# Mutating a helical minibinder against a bacterial response regulator domain

The target is a bacterial protein containing a response regulatory domain, a type of module familiar from two-component signalling. The binding site is a mostly helical surface with a hydrophobic middle and charged residues around the edge.

Target sequence: MSDTSSIRILTVDDHKMFREGLAMVLATQPDMDLVAQATNGREAIQQFRQHRPDITLMDLQMPEMNGLQAMVAIRKEFPDAKIIILTTYESDVGDALKLGARAYLLKTQLDKELLGTIRAVQAGPGS

Starting binder, 68 residues in three helices: MDYIFKLIKLIIKKVSKIGMTPKTKEKVYKRMKKFFKDLKPDGEDDEEFEEAKRWLEFIEKILEAIEQ

Predicted structure:
Amino acid sequence: MSDTSSIRILTVDDHKMFREGLAMVLATQPDMDLVAQATNGREAIQQFRQHRPDITLMDLQMPEMNGLQAMVAIRKEFPDAKIIILTTYESDVGDALKLGARAYLLKTQLDKELLGTIRAVQAGPGS
Amino acid sequence: MDYIFKLIKLIIKKVSKIGMTPKTKEKVYKRMKKFFKDLKPDGEDDEEFEEAKRWLEFIEKILEAIEQ
């Protein structure tokens, strides 16, 4: 493995306990580096500008600016941003994909799907 | 919350793997201490909070056991 190829991750979620749980899961993986955390959509945009992460895990349901709005704003400034939407509800999937999410994950499936999805999105099509 | 406990179970699974490097141990330990601090200071007294605390203490014991 290349010594400079850690996947740099931003997490965006307003739920403190869930946000820290994500941080611990990512910490167990030597090829992943949580470079920033944000608690709302406006902070997410600021942290993206500052840290330029490889992957952004974006909670959909946040007060004031929801995750779709934050994703659209980030992608307007950074068209290549790789954003994975996290949601409780499958009904949100269509809008997320139409607006440019690279993947979506149901929060109830994170134990099985999170780490693989991060790696697949980082690797890009055909990996 | 059900999906928070699923994350905790995933953490336990990954922490229990043989071959965790000292760098990875330090990353997990740092995040666990932050999580523990955030979980506790405001007096959340319900059953969910206390169970999460027990699981985090279990993770800490695992990390200490593999510290050598």

The middle of the site includes target M17, F18, G21, L22, M24 and V25, bordered by K16, E20, A27, T28 and D111. The starting binder covers it mainly with helices 1 and 2. Nothing here is measured in a lab: every structure is modelled, and every effect is judged from a computed assessment of the interface. Each mutant is made from, and compared with, the best design so far.

## I11V

Binder I11, in helix 1, packs against target M24 and V25. With valine there, predicted binding is improved, and I11V is carried forward.

V11 touches the same two residues, so the contacts don't explain the gain. A side chain one carbon smaller may simply fit more comfortably.

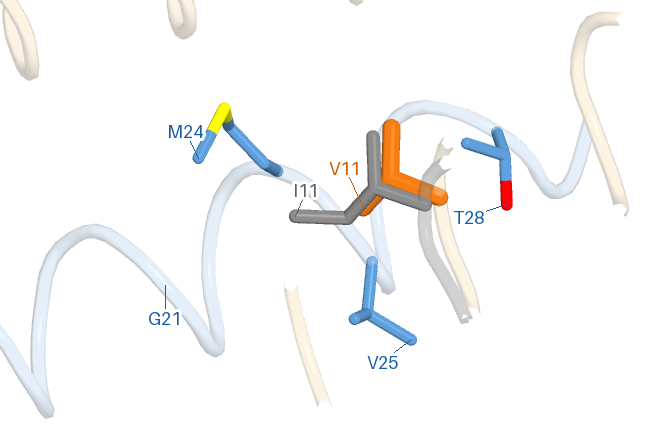
I11V near target G21, M24, V25 and T28, with the old side chain in gray, the new one in orange and target residues in blue. In every panel, a dashed line is a polar contact in that particular model; the text goes by what most predictions agree on, which may be fewer bonds.

## V28R

In helix 2, binder V28 rests on target A27 and T28. Arginine leaves predicted binding greatly reduced, so valine stays.

The mutant has no reliable modelled pose to inspect. A long, charged side chain probably cannot fit where valine sits against two small residues.

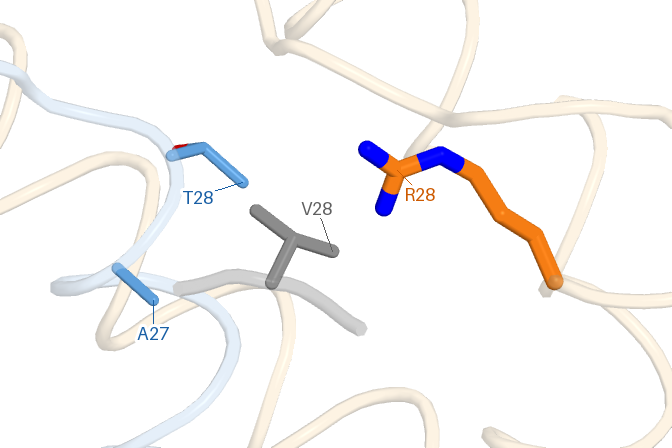
V28R laid onto the earlier design's pose, beside target A27 and T28.

## T24V

Binder T24, also in helix 2, touches target T28. Swapping its hydroxyl for a methyl leaves predicted binding essentially unchanged, and the mutation is not kept.

V24 holds the T28 contact and adds target P30, while binder Y3 picks up target T88. Extra contacts evidently need not bring a benefit.

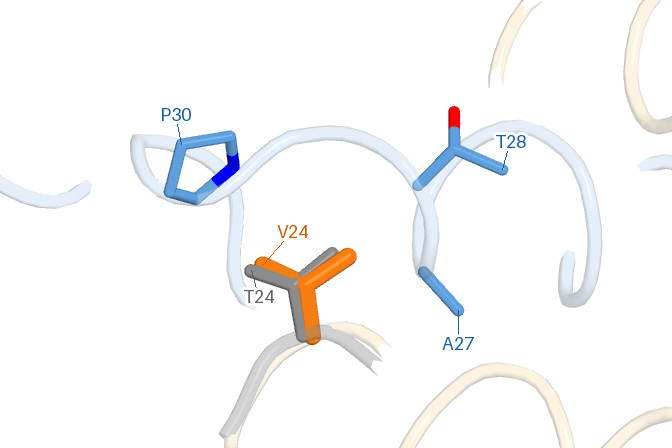
T24V with target A27, T28 and P30.

## L56S

Binder L56 reaches from helix 3 to target M24. Predicted binding is about the same with serine, so leucine remains.

S56 has no persistent contact with the target, which suggests that the leucine contact contributes little.

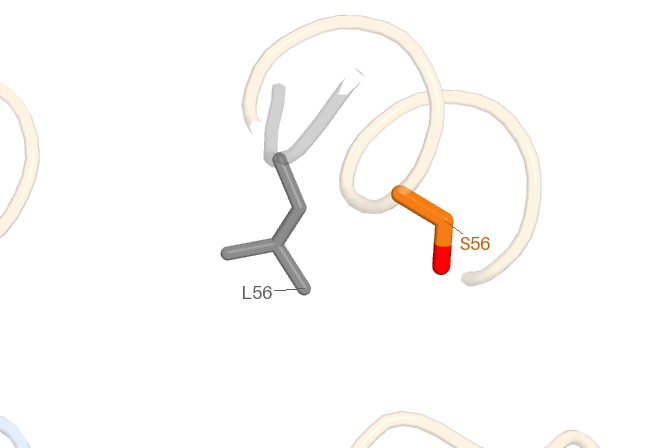
L56S with the old binder laid onto the new pose and no target residue close enough to draw.

## L10F+F35Y

Binder L10 packs on target V25 and D111, while binder F35 lies across target M17, E20, G21 and M24. Together these mutations reduce predicted binding, and neither is kept.

F10 retains V25 and trades D111 for target L115. Y35 retains M17 and M24 but loses E20 and G21, perhaps because its hydroxyl displaces the ring. This pair alone cannot tell us which mutation is responsible.

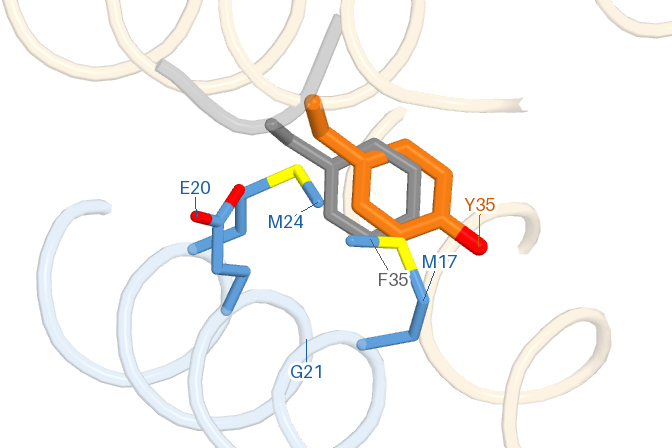
F35Y with target M17, E20, G21 and M24.

## L56N

Here asparagine replaces binder L56, the leucine touching target M24. There is no real change in predicted binding, and the best design so far stands.

N56 makes no lasting target contact, and binder L7 loses target G21. As with serine, a polar residue seems to be tolerated here.

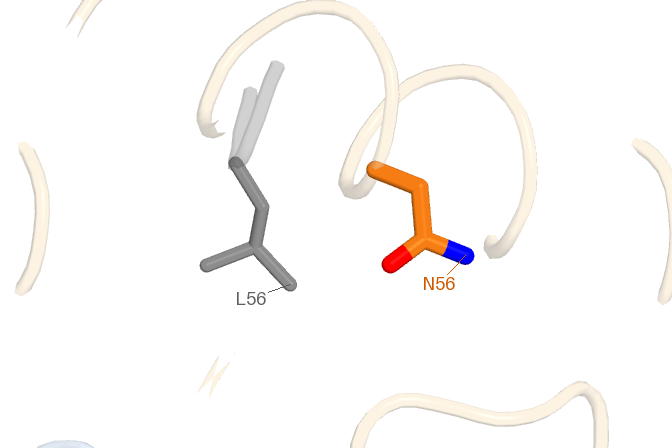
L56N with the old binder laid onto the new pose, where no target residue is near enough to show.

## L56K

This mutant puts a positive charge in place of binder L56, next to target M24. Again predicted binding is effectively unchanged, so lysine is not adopted.

K56 does not settle against the target either. With three different side chains giving the same result, position 56 looks peripheral.

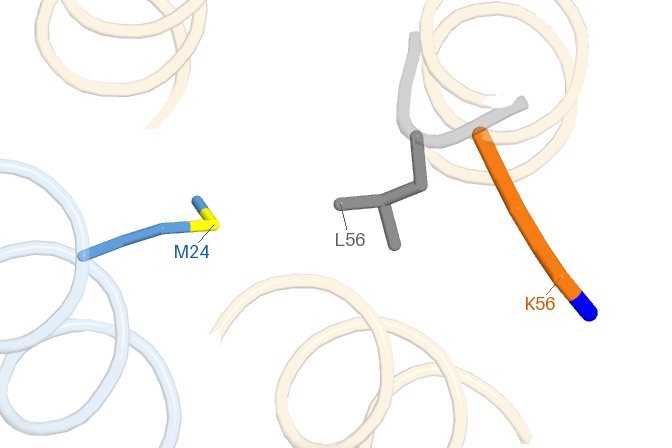
L56K beside target M24.

## L10F+L56S

Binder L10 contacts target V25 and D111, and binder L56 contacts target M24. Changing both leaves predicted binding about level, and the pair is set aside.

F10 again packs on V25 and target L115, S56 has no regular partner, and binder L7 gains D111. Since L56S is neutral alone, L10F appears neutral too. That makes F35Y the likelier cause of the loss in L10F+F35Y.

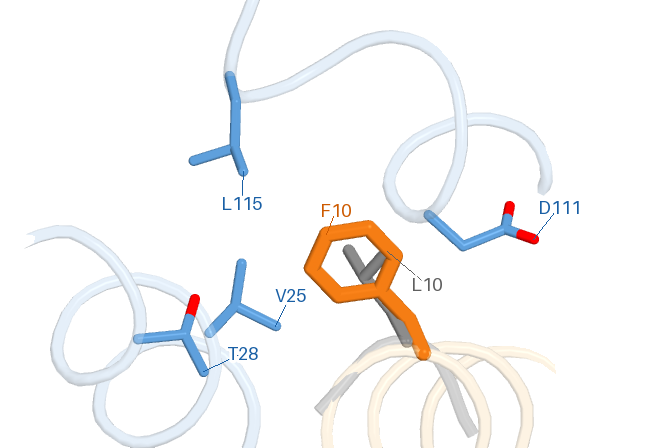
L10F with target V25, T28, D111 and L115.

## Y3D

Near the start of helix 1, binder Y3 packs against target F18, K107 and T108. Predicted binding is reduced with aspartate, so tyrosine stays.

D3 still touches K107 and T108 but no longer reaches F18. A short acid cannot supply a ring's hydrophobic surface, and having a lysine nearby apparently does not compensate.

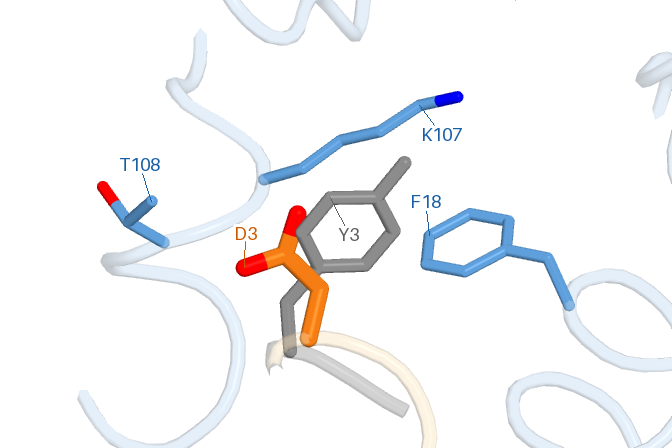
Y3D with target F18, K107 and T108.

## I4V+K34G

Binder I4 sits on target M17 and F18, and binder K34 forms a salt bridge with target E20. The double mutant shows little change in predicted binding and is not carried forward.

V4 keeps both hydrophobic partners, while G34 loses touch with the target. Unless the two effects cancel, the salt bridge is worth little, as is common for ion pairs exposed to water.

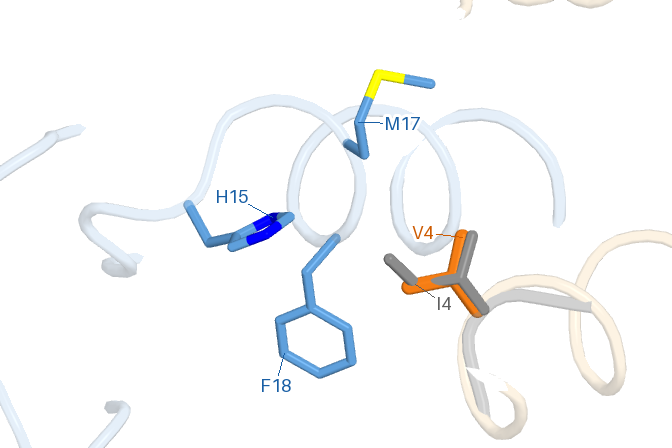
I4V with target H15, M17 and F18.

## F35I

Isoleucine replaces binder F35, whose ring covers target M17, E20, G21 and M24. The result is sharply reduced predicted binding, and phenylalanine is retained.

I35 reaches only E20 and M24. Hydrophobicity alone is clearly not enough: a side chain that branches next to the backbone may have the wrong shape to extend to M17.

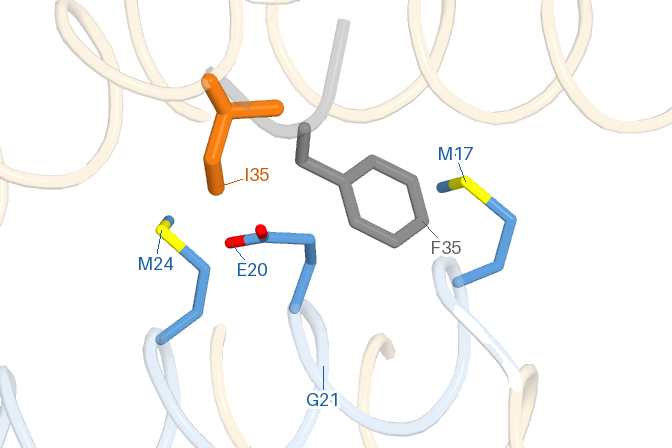
F35I with target M17, E20, G21 and M24.

## D38V

Binder D38, at the end of helix 2, touches target K16 but also lies close to the like charge of target E20. Valine improves predicted binding, and D38V joins I11V in the best design so far.

V38 packs on target K16, M17 and E20. The gain plausibly comes from removing charge repulsion and adding nonpolar contact. It arrives despite the loss of binder K34's salt bridge to E20, another sign that this pair is dispensable.

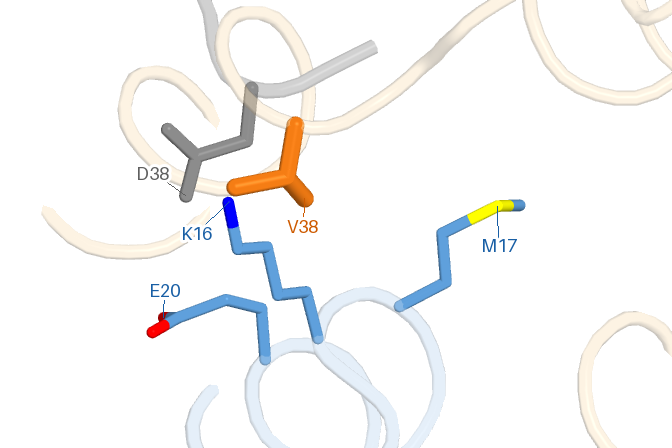
D38V with target K16, M17 and E20.

## K27F+V38N

Binder K27 packs on target A27 and hydrogen bonds to the backbone of target M32, while binder V38 covers target K16, M17 and E20. Predicted binding is strongly reduced by this pair, and both mutations are dropped.

F27 only grazes A27 and cannot make the hydrogen bond, and N38 has no stable target contact. Several contacts also change elsewhere, mostly along helix 1. Either lost interaction could matter, and the two cannot be separated here.

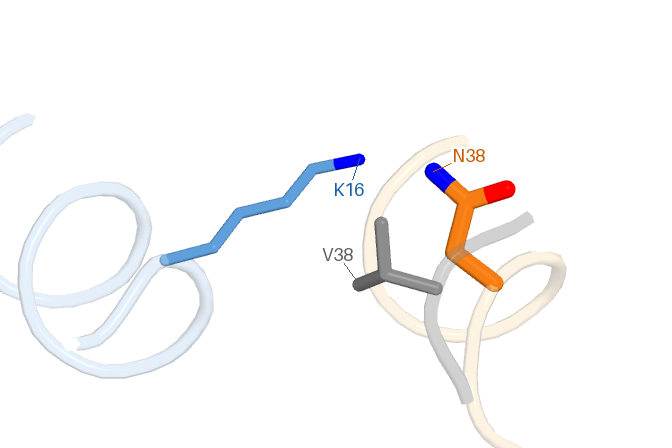
V38N near target K16, with the old binder laid onto the new pose.

## F35L

Now leucine replaces binder F35 over target M17, E20, G21 and M24. Predicted binding comes out roughly unchanged, so F35 remains.

L35 keeps all of these but G21, with some contacts gained and lost elsewhere. Leucine spans M17, E20 and M24, whereas isoleucine misses M17 and tyrosine misses E20. Covering all three may be what this position needs, with or without a ring.

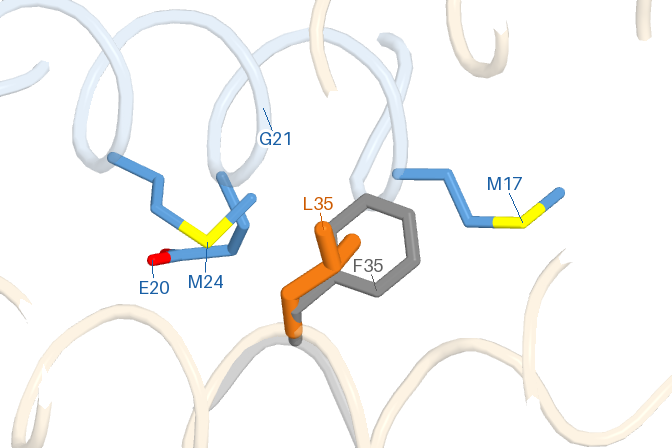
F35L with target M17, E20, G21 and M24.

## L7W+I8V

Binder L7 lies in the middle of the site on target F18, G21, L22 and V25, while binder I8 just brushes target M24. With both mutations, predicted binding is improved, and they are carried forward.

Surprisingly, neither W7 nor V8 makes a steady target contact, because the pose shifts. Helix 1 moves off the site, with binder Y3 losing target F18 and K107. Helix 3 takes over: binder W55 covers the four residues that L7 held, and binder E48 hydrogen bonds to target H15.

Tryptophan may be too bulky for the old arrangement and so favor the new one, but neither mutation is tested alone.

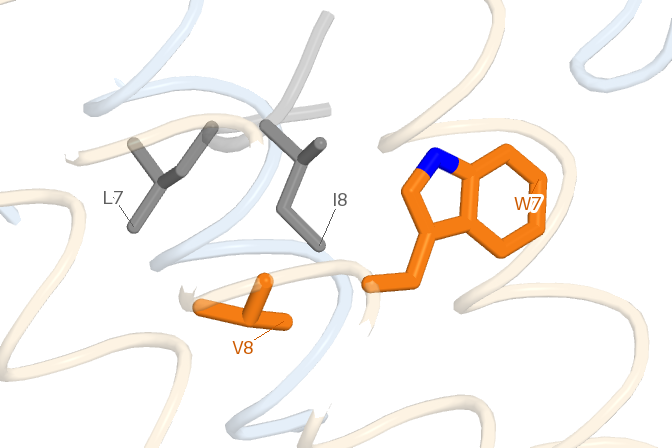
L7W+I8V with the old binder laid onto the new pose and no target residue within drawing range.

## K27F+M32E

In the shifted pose, binder K27 touches target A27 and binder M32 packs on target M24. This combination causes a large reduction in predicted binding and is discarded.

No dependable pose emerges. Glutamate would put a charge against a hydrophobic methionine, which is usually costly. However, K27F appears in both this mutant and K27F+V38N, so it could be responsible as well.

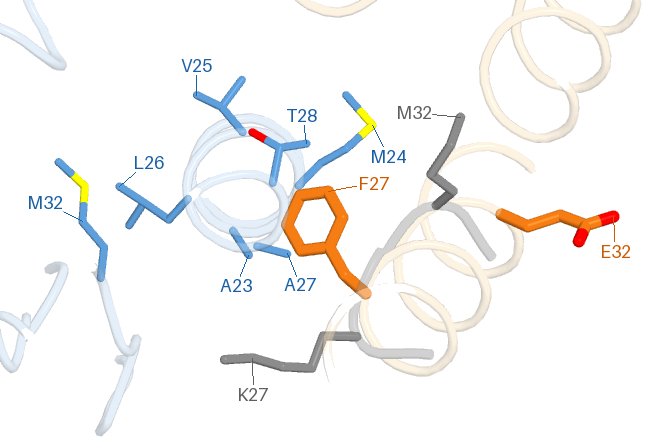
K27F+M32E laid onto the earlier design's pose, near target A23, M24, A27, T28 and M32.

## A52V

Binder A52, in helix 3, packs on target M17. Valine reduces predicted binding, so alanine stays.

V52 still touches M17, but binder E48 loses its hydrogen bond to target H15 and binder E51 loses target F18. The extra bulk probably pushes this part of the helix away from the surface.

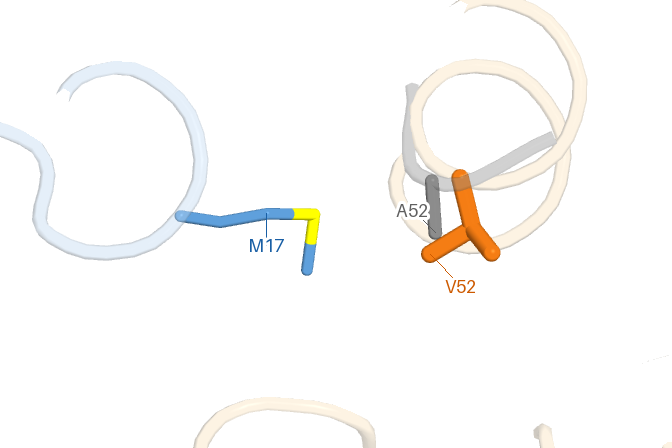
A52V beside target M17.

## The final design

The best design overall is L7W+I8V+I11V+D38V. Its predicted binding is greatly improved over the start, and its interface is modelled with confidence.

Final sequence: MDYIFKWVKLVIKKVSKIGMTPKTKEKVYKRMKKFFKVLKPDGEDDEEFEEAKRWLEFIEKILEAIEQ

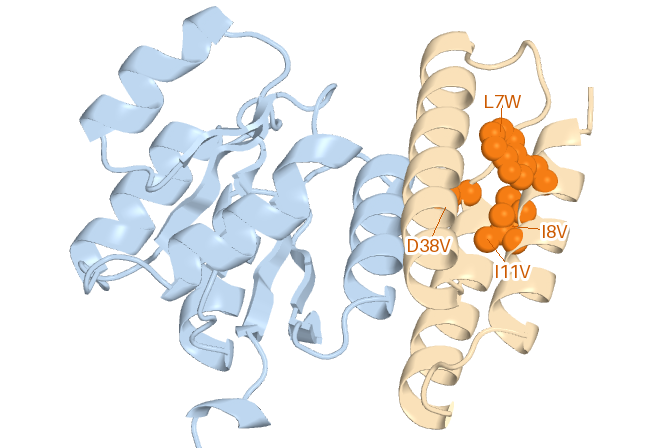
The final complex, with the target in pale blue, the binder in pale orange and side chains that differ from the start as orange spheres.

## What this target wants from a binder

The predictions favor broad hydrophobic coverage of the middle of the site, supplied in the final pose by helices 2 and 3. Binder W55 covers target F18, G21, L22 and V25, and binder F58 reaches target V25, L110, L114 and L115. Binder M32, I59 and I62 add packing around target M24, V25 and T28. None of these is mutated on its own, so their roles are inferred from the model.

The evidence is more direct at other binder positions. Position 35 favors phenylalanine or leucine spanning target M17, E20 and M24. Position 38 prefers nonpolar valine to an acid beside target E20. Compact side chains suit position 28, against target A27 and T28, and position 52, against target M17.

Polar contacts line the edge: binder R31 with target E20 and Q37, binder E48 with target H15, and binder K61 with target D111. Their individual value is untested, and the earlier salt bridge from binder K34 seems expendable.

The predictions argue against arginine at binder position 28, isoleucine and probably tyrosine at 35, aspartate at 38 and valine at 52. K27F also deserves caution, though it is only seen in pairs. Lessons from helix 1, such as keeping the ring at position 3, belong to the original pose and may not hold once helix 3 occupies the site.